Designing a Minibinder Against a Bacillus DUF11 Protein

A phenylalanine on a loop, surrounded by side chains from all three helices of the starting binder, is the landmark of this site. It belongs to our target, a DUF11 domain-containing protein from Bacillus, and the strands beside it mix nonpolar residues with arginines. Every structure and every effect on binding described here is predicted by computation, not measured.

The target, possibly one domain of the full protein: MVKYWGELENRDKFSLCIQPSLWSGGNDKDLAYKQYTPQIEVTLTVCNMKQQSSFSDTIYYELQDIIAIQIEVDNKGKEAVSRICVSHMIRDQLSYIPNTLTSNSGENEFLFQLVRWRIDNLSPKEKACLVLQVKAERNNISPSLPLRATYTFQHNQQVYGPLQTKQALLIKR

The starting minibinder: MEKTKEELKKERSKAMKKLFKKKAKKIKKLRKKLKKAKSKKEKEKYEELIRESYREMEKAYDKYPFLDEEAKDEIFEFLRKQ

Predicted starting complex, target first:
């Protein structure tokens, strides 16, 4: 069970970022239940630069290694989504390498270990990609160091999220 | 009087903004002291204090995703000015 999603299991949801309005009962059985649901996939993957391998969910690393972090937003649905906001806080054991934050869409910003990526609109079947590089400066207490991003988006003025990516793992050798 | 969900959300937002702003100001001051530090021992001291501030922000980050976008915007606007 993912820690962030423990709160999503709680029936006291964080409601402002989550809708849709569902109505059931005897009085109104109309069109609301046939509404399109956005299909957005956001992933965070990692690559150890000395290996020049593809991005994956898990890599092994040693201190001073340079690690690329990639975040992708993929609109797999049939309708555009808007106001996508992705956030990622770089772990204290990692240091951002200046001038490596880049994206092919939207606006990105790095301040005080916090990465923010905003995409105004993402058309059906389009992807957006952001990459940055970090240096592994210190060991984690645990051999594994998880990385995760959080995101929200809108569709037809409904806000979705916050949602979390599947975690990526950096495993110390 | 009982607080609404909206009032509780605004209070959480305000508290988180205050925390991030406080830690950013502290880190800025520590960075200045680090630049002026003359000994290896002093440099290590200020580097560790900066890391402690980031660790506190990192712990609070568990709650950051649940802030509304306006609050996140305000935090970033402040951070940009530092």
């Amino acid at each position: 069970m993912v820690k962030y999603w423990g709160e999503l299991e709680n029936r006291d949801k964080f409601s402002l970022c989550i809708q849709p309005s569902l109505w059931s009962g005897g009085n109104d059985k109309d069109l609301a239940y046939k509404q399109y649901t956005p299909q957005i996939e956001v992933t965070l993957t990692v690559c150890n630069m000395k290996q020049q391998s593809s991005f994956s969910d898990t890599i092994y690393y040693e201190l001073q290694d340079i690690i690329a972090i990639q975040i992708e937003v993929d609109n797999k649905g049939k309708e555009a989504v808007s106001r996508i906001c992705v956030s990622h806080m770089i772990r204290d054991q990692l240091s951002y390498i200046p001038n490596t934050l880049t994206s092919n869409s939207g606006e990105n910003e790095f301040l005080f270990q916090l990465v923010r990526w905003r995409i105004d609109n993402l058309s059906p079947k389009e992807k957006a990609c952001l990459v940055l590089q970090v240096k592994a400066e210190r060991n984690n207490i645990s051999p594994s160091l998880p990385l995760r991003a959080t995101y929200t988006f809108q569709h037809n003025q409904q806000v979705y999220g916050p949602l979390q990516t599947k975690q990526a793992l950096l495993i110390k050798r | 009087m009982e607080k609404t969900k909206e009032e509780l959300k605004k209070e959480r937002s305000k508290a988180m903004k205050k925390l991030f702003k406080k830690k950013a100001k502290k880190i800025k001051k520590l960075r200045k002291k680090l630049k002026k530090a003359k000994s290896k021992k002093e440099k290590e001291k200020y580097e560790e204090l900066i890391r402690e501030s980031y660790r506190e922000m990192e712990k609070a980050y568990d709650k950051y995703p649940f802030l509304d976008e306006e609050a996140k915007d305000e935090i970033f606007e402040f951070l940009r000015k530092q």

The binder has 82 residues, so higher numbers always belong to the target, including that phenylalanine, F112. Each step makes one or more replacements in the baseline, the best binder so far.

Q: What does K72->L, in the binder's third helix, do to predicted binding?

A: It improves it, and L72 enters the baseline. The lysine only grazes the target's R116, whereas leucine rests against C85, S87 and R116. The pose shifts, bringing the binder's R31 onto F112 and its M57 onto M89, while its Y61 gives up some contacts. The gain may come from added packing, from removing a positive charge beside an arginine, or both.

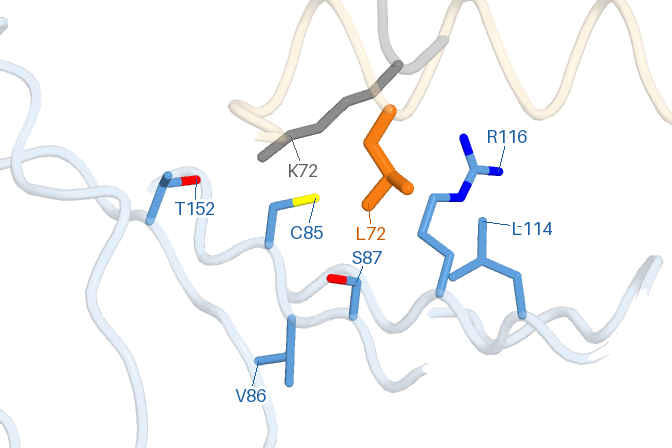
K72->L near target C85, S87 and R116, with the old side chain gray, the new one orange and the target's residues blue. Each close-up shows one of several predicted models, with close polar atoms joined by dashes; the text counts only contacts that most of the models share.

Q: How does E58->W in the second helix fare alongside L72->Q and F76->I in the third?

A: Predicted binding is about the same, so the baseline stays. Tryptophan still lies against the target's M89 and R91 but loses the salt bridge to R91 and the hydrogen bond to the D92 backbone. Glutamine makes only glancing contact, and isoleucine keeps just R116. The contacts do not explain why these losses cost so little.

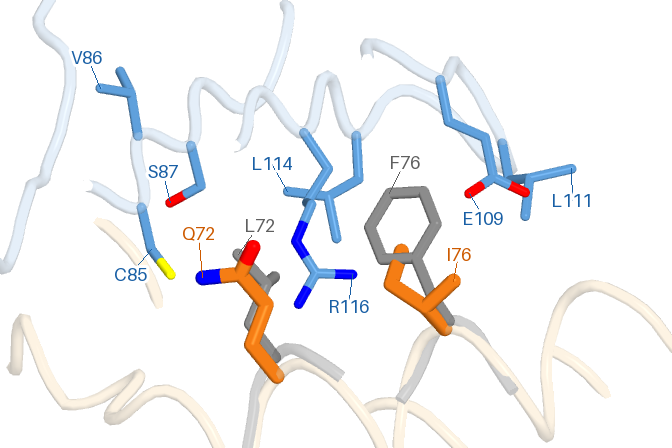
F76->I and L72->Q, with target residues including C85, S87, L111, L114 and R116.

Q: What if R51->Q and Y54->N in the second helix accompany L72->M?

A: Predicted affinity is much lower. Glutamine retains the target's D92 and R138, but the short asparagine no longer reaches F112 as tyrosine does, and methionine lets go of C85. Losing contact between two aromatic rings is a plausible cause, though this step cannot separate the three replacements.

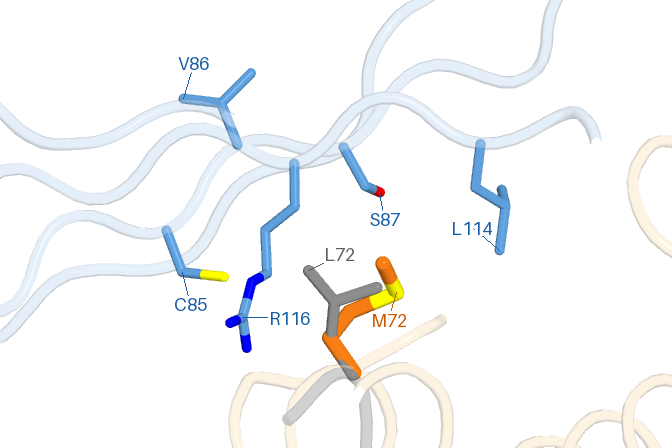
L72->M beside target C85, V86, S87, L114 and R116.

Q: Take one replacement in each helix: F20->L, R51->S and E69->K. What follows?

A: The design underperforms badly in silico and adopts a different pose. In the baseline, the binder's E69 forms salt bridges with the target's R83 and R118; lysine finds no lasting partner. Position 20 moves from M89 and L114 to F112, and position 51 leaves D92 and R138. Reversing a charge opposite two arginines probably hurts, although the other replacements may share the blame.

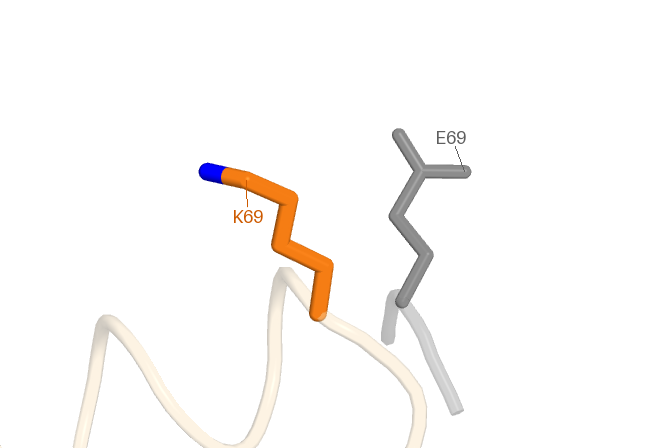
E69->K, with the old binder laid onto the new pose and no target residue near enough to draw.

Q: And K23->Y and A24->G in the first helix, together with F76->I?

A: Predicted affinity holds roughly level, and nothing is kept. Position 23 has no stable contact either way, and glycine weakens alanine's contact with the target's F112. Isoleucine loses E109 and V115 but still covers L111, L114 and R116, suggesting that a smaller nonpolar side chain can serve here.

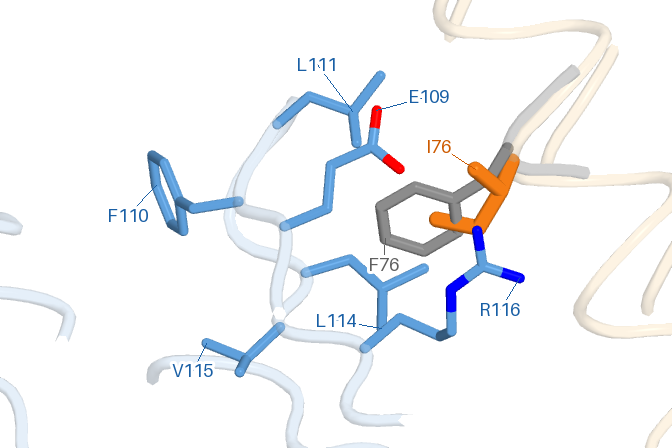
F76->I among target E109, F110, L111, L114, V115 and R116.

Q: What is the effect of Y64->Q, in the loop after the binder's second helix?

A: Predicted binding is essentially unchanged. Neither side chain holds on to the target, which probably explains the indifference. The binder's Y61 gains contact with S87 and a hydrogen bond to the H88 backbone, with no evident benefit, and the baseline stands.

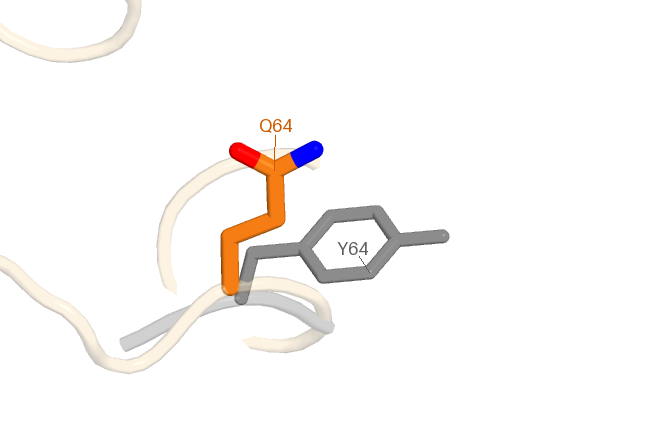
Y64->Q, with no target residue close enough to be shown.

Q: How does the third helix take F76->M alone?

A: The variant matches the baseline in silico and is not adopted. Methionine preserves the ring's contacts with the target's E109, L111, L114 and R116, missing only V115. A flexible hydrophobic chain appears to cover this surface about as well as an aromatic one.

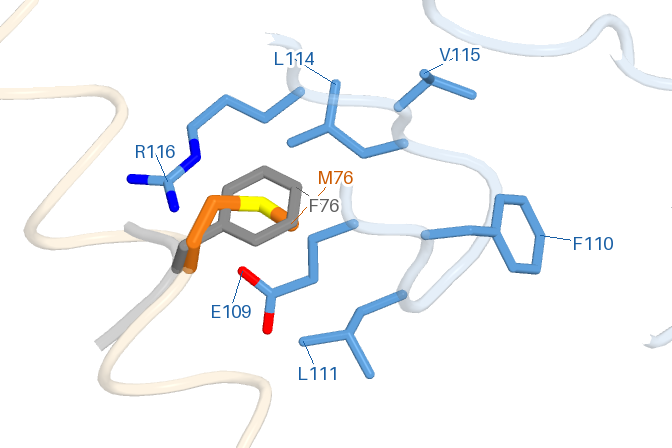
F76->M, with target residues including E109, L111, L114 and R116.

Q: Suppose E58->H, E69->Y and D73->W put rings in place of three acids in the second and third helices. What then?

A: Predicted binding is reduced. The rings all find surfaces to lean on, and tyrosine hydrogen-bonds to the backbone of the target's T150, but the acids' salt bridges to R83, R91, R116 and R118 disappear. The pose shifts, and the binder's A24 and I27 leave F112. New packing seems not to repay these combined losses.

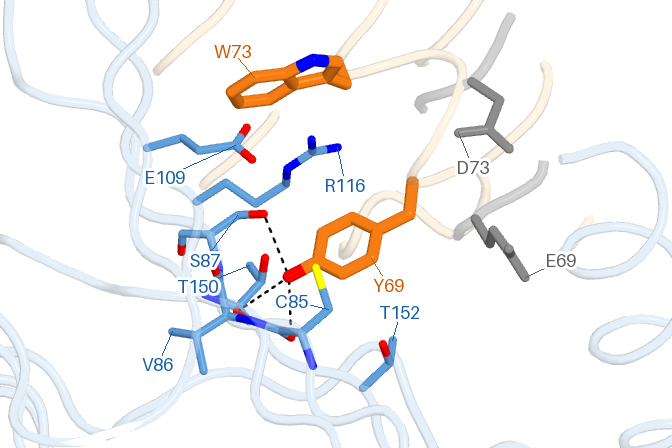
E69->Y and D73->W near target C85, S87, E109, R116, T150 and T152, with the old binder laid onto the new pose.

Q: What comes of the charge reversal D62->K in the second helix?

A: There is little change in predicted affinity, so aspartate stays. It only brushes the target's R91 and Q164, and presumably has little to lose. Lysine brings a positive charge near R91 without an apparent penalty.

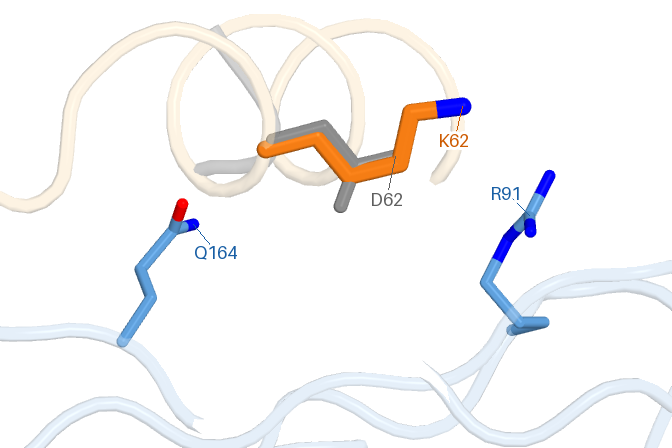
D62->K beside target R91 and Q164.

Q: And if D68->N removes a charge from the binder's loop?

A: The two designs perform alike in silico, and the baseline remains. Aspartate and asparagine are similar in shape, and both merely skim the target's T152 and P162. The charge seems to matter little here.

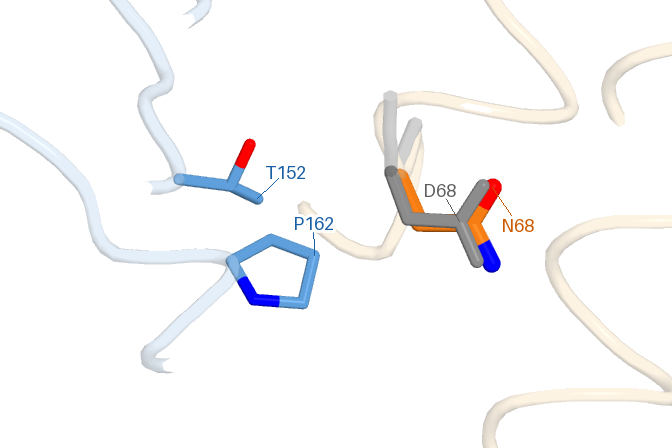
D68->N beside target T152 and P162.

Q: In the same loop, what does P65->T bring?

A: Predicted binding stays much as it is. Threonine sits against the target's Q164 just as proline does, so proline's rigid ring appears dispensable. The replacement is not carried forward.

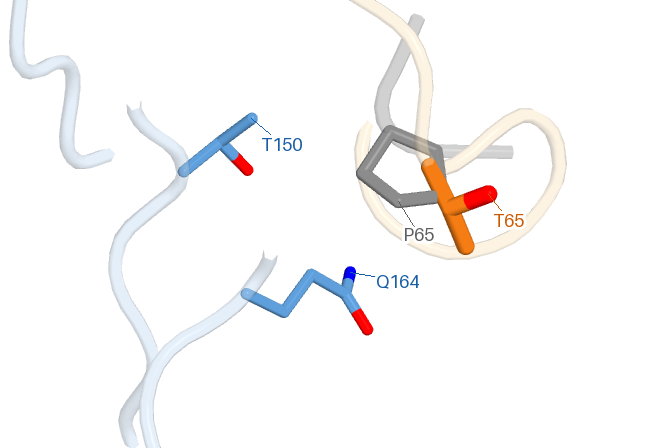
P65->T with target T150 and Q164.

Q: What about K9->L, early in the first helix?

A: Predicted affinity is comparable, and lysine stays. Its hydrogen bond to the backbone of the target's G161 gives way to leucine's nonpolar contact with the target's W5. The two may offset each other, or both may be minor.

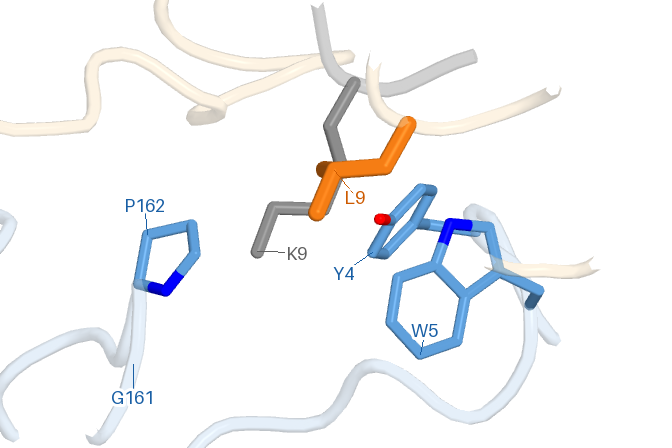
K9->L with target Y4, W5, G161 and P162.

Q: Where do Y54->Q and R55->Y in the second helix, plus P65->L in the loop, leave the design?

A: It underperforms in silico. Glutamine keeps the target's Q113 but loses F112, the new tyrosine cannot reproduce arginine's salt bridge to D92, and leucine drops Q164. Any of these could matter, but once again a polar replacement for the ring at 54 accompanies a decline.

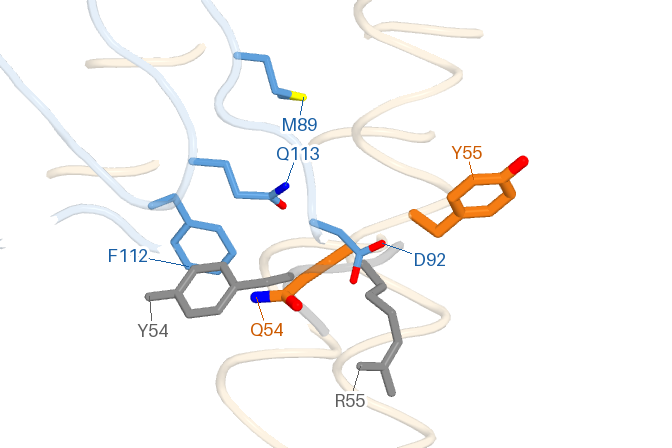
Y54->Q and R55->Y near target M89, D92, F112 and Q113.

Q: What does Y54->D do by itself?

A: Predicted binding is sharply reduced, and here a single replacement is responsible. Aspartate still meets the target's Q113, but loses F112 and sets a negative charge near D92. The binder's R31 also parts from F112, and its R51 from D92. All three replacements tried at 54 lose F112, suggesting that the aromatic contact matters, with repulsion probably adding to the cost here.

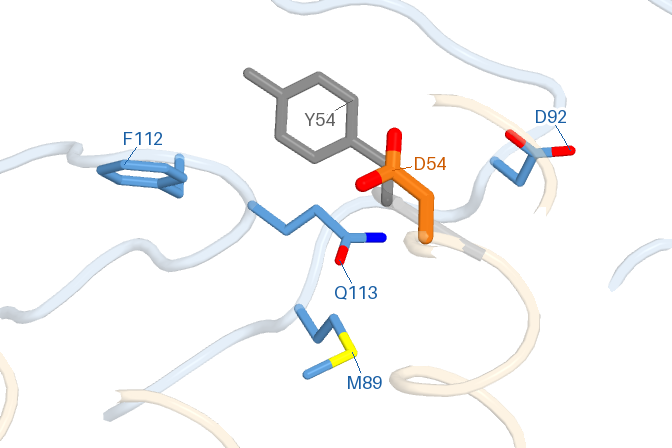
Y54->D near target M89, D92, F112 and Q113.

Q: Back in the third helix, how does F76->K compare with the baseline?

A: Its predicted affinity is far lower. Lysine forms a salt bridge with the target's E109 and still touches L111, but it abandons L114 and V115 and lies near the positive R116, and the pose shifts. Since isoleucine and methionine are tolerated, the likely requirement is hydrophobic cover, which one salt bridge cannot replace.

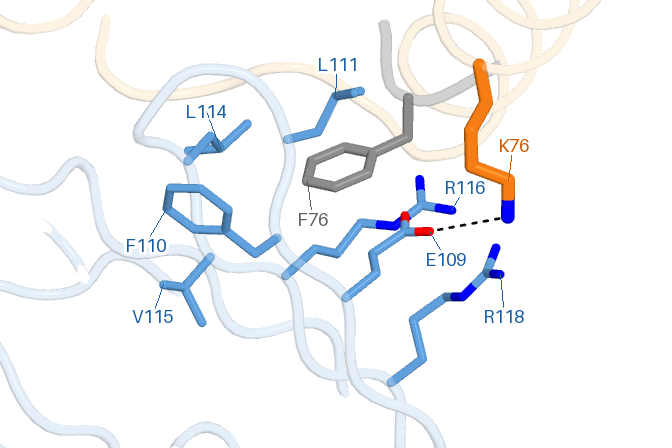
F76->K, with target residues including E109, L111, L114, V115 and R116.

Q: What results from Y64->Q and L67->F in the loop, with L79->M in the third helix?

A: This design outperforms the baseline in silico, and all three replacements are kept. Where leucine at 67 only grazes the target's T150, T152 and P162, phenylalanine settles against the hydrophobic L114. Methionine at 79 preserves the contacts with L111 and F112, and the binder's F76 gains F110. Position 64 still has no lasting contact, and its replacement alone is neutral. The gain thus probably involves 67 or 79, though neither is tested separately.

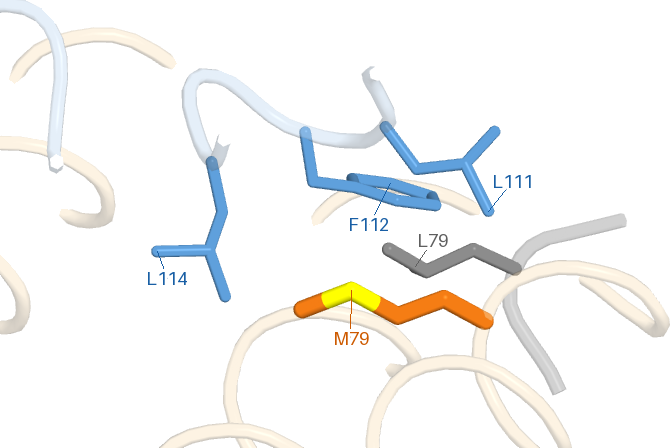
L79->M beside target L111, F112 and L114.

The best design therefore carries K72->L, Y64->Q, L67->F and L79->M. It far outperforms the starting binder in silico, and its interface is predicted with confidence.

Its sequence: MEKTKEELKKERSKAMKKLFKKKAKKIKKLRKKLKKAKSKKEKEKYEELIRESYREMEKAYDKQPFFDEEALDEIFEFMRKQ

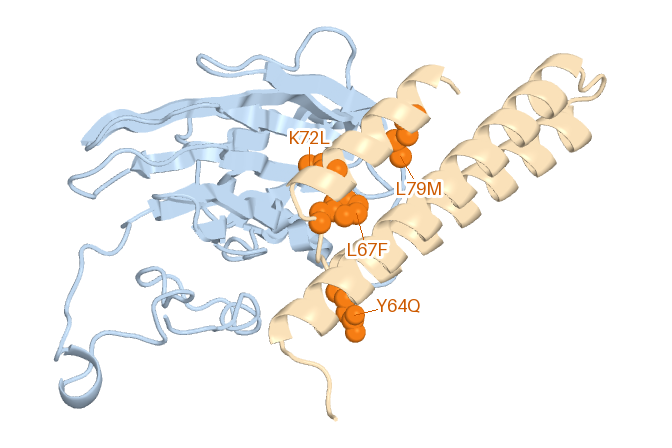
The whole final complex, with the target pale blue, the binder pale orange and the side chains that differ from the start as orange spheres.

What, then, does this target want? The predictions favor hydrophobic cover over its L111, F112 and L114. On the binder, that means an aromatic ring at 54 and a nonpolar side chain at 76, where phenylalanine, methionine and isoleucine all serve. The binder's F20, A24, I27, F67 and M79 extend this cover in the final model. At 72, leucine is favored over lysine, although glutamine is tolerated in one combination.

Around that core, the predictions favor keeping complementary charges: binder E69 with target R83 and R118, binder D73 with target R116 and R118, and binder R55 with target D92. This evidence comes from combined replacements, so it is less certain. The binder's E58 pairs with R91 but can be lost in one combination, and its Y61 hydrogen-bonds to S87 and T150 but is never varied. Positions 9, 62, 64, 65 and 68 each accept the single replacement tried alone.

The predictions argue against short polar or acidic side chains at 54, against stripping away the interface acids together, and against lysine at 72, 76 and probably 69, where the binder faces the target's arginines.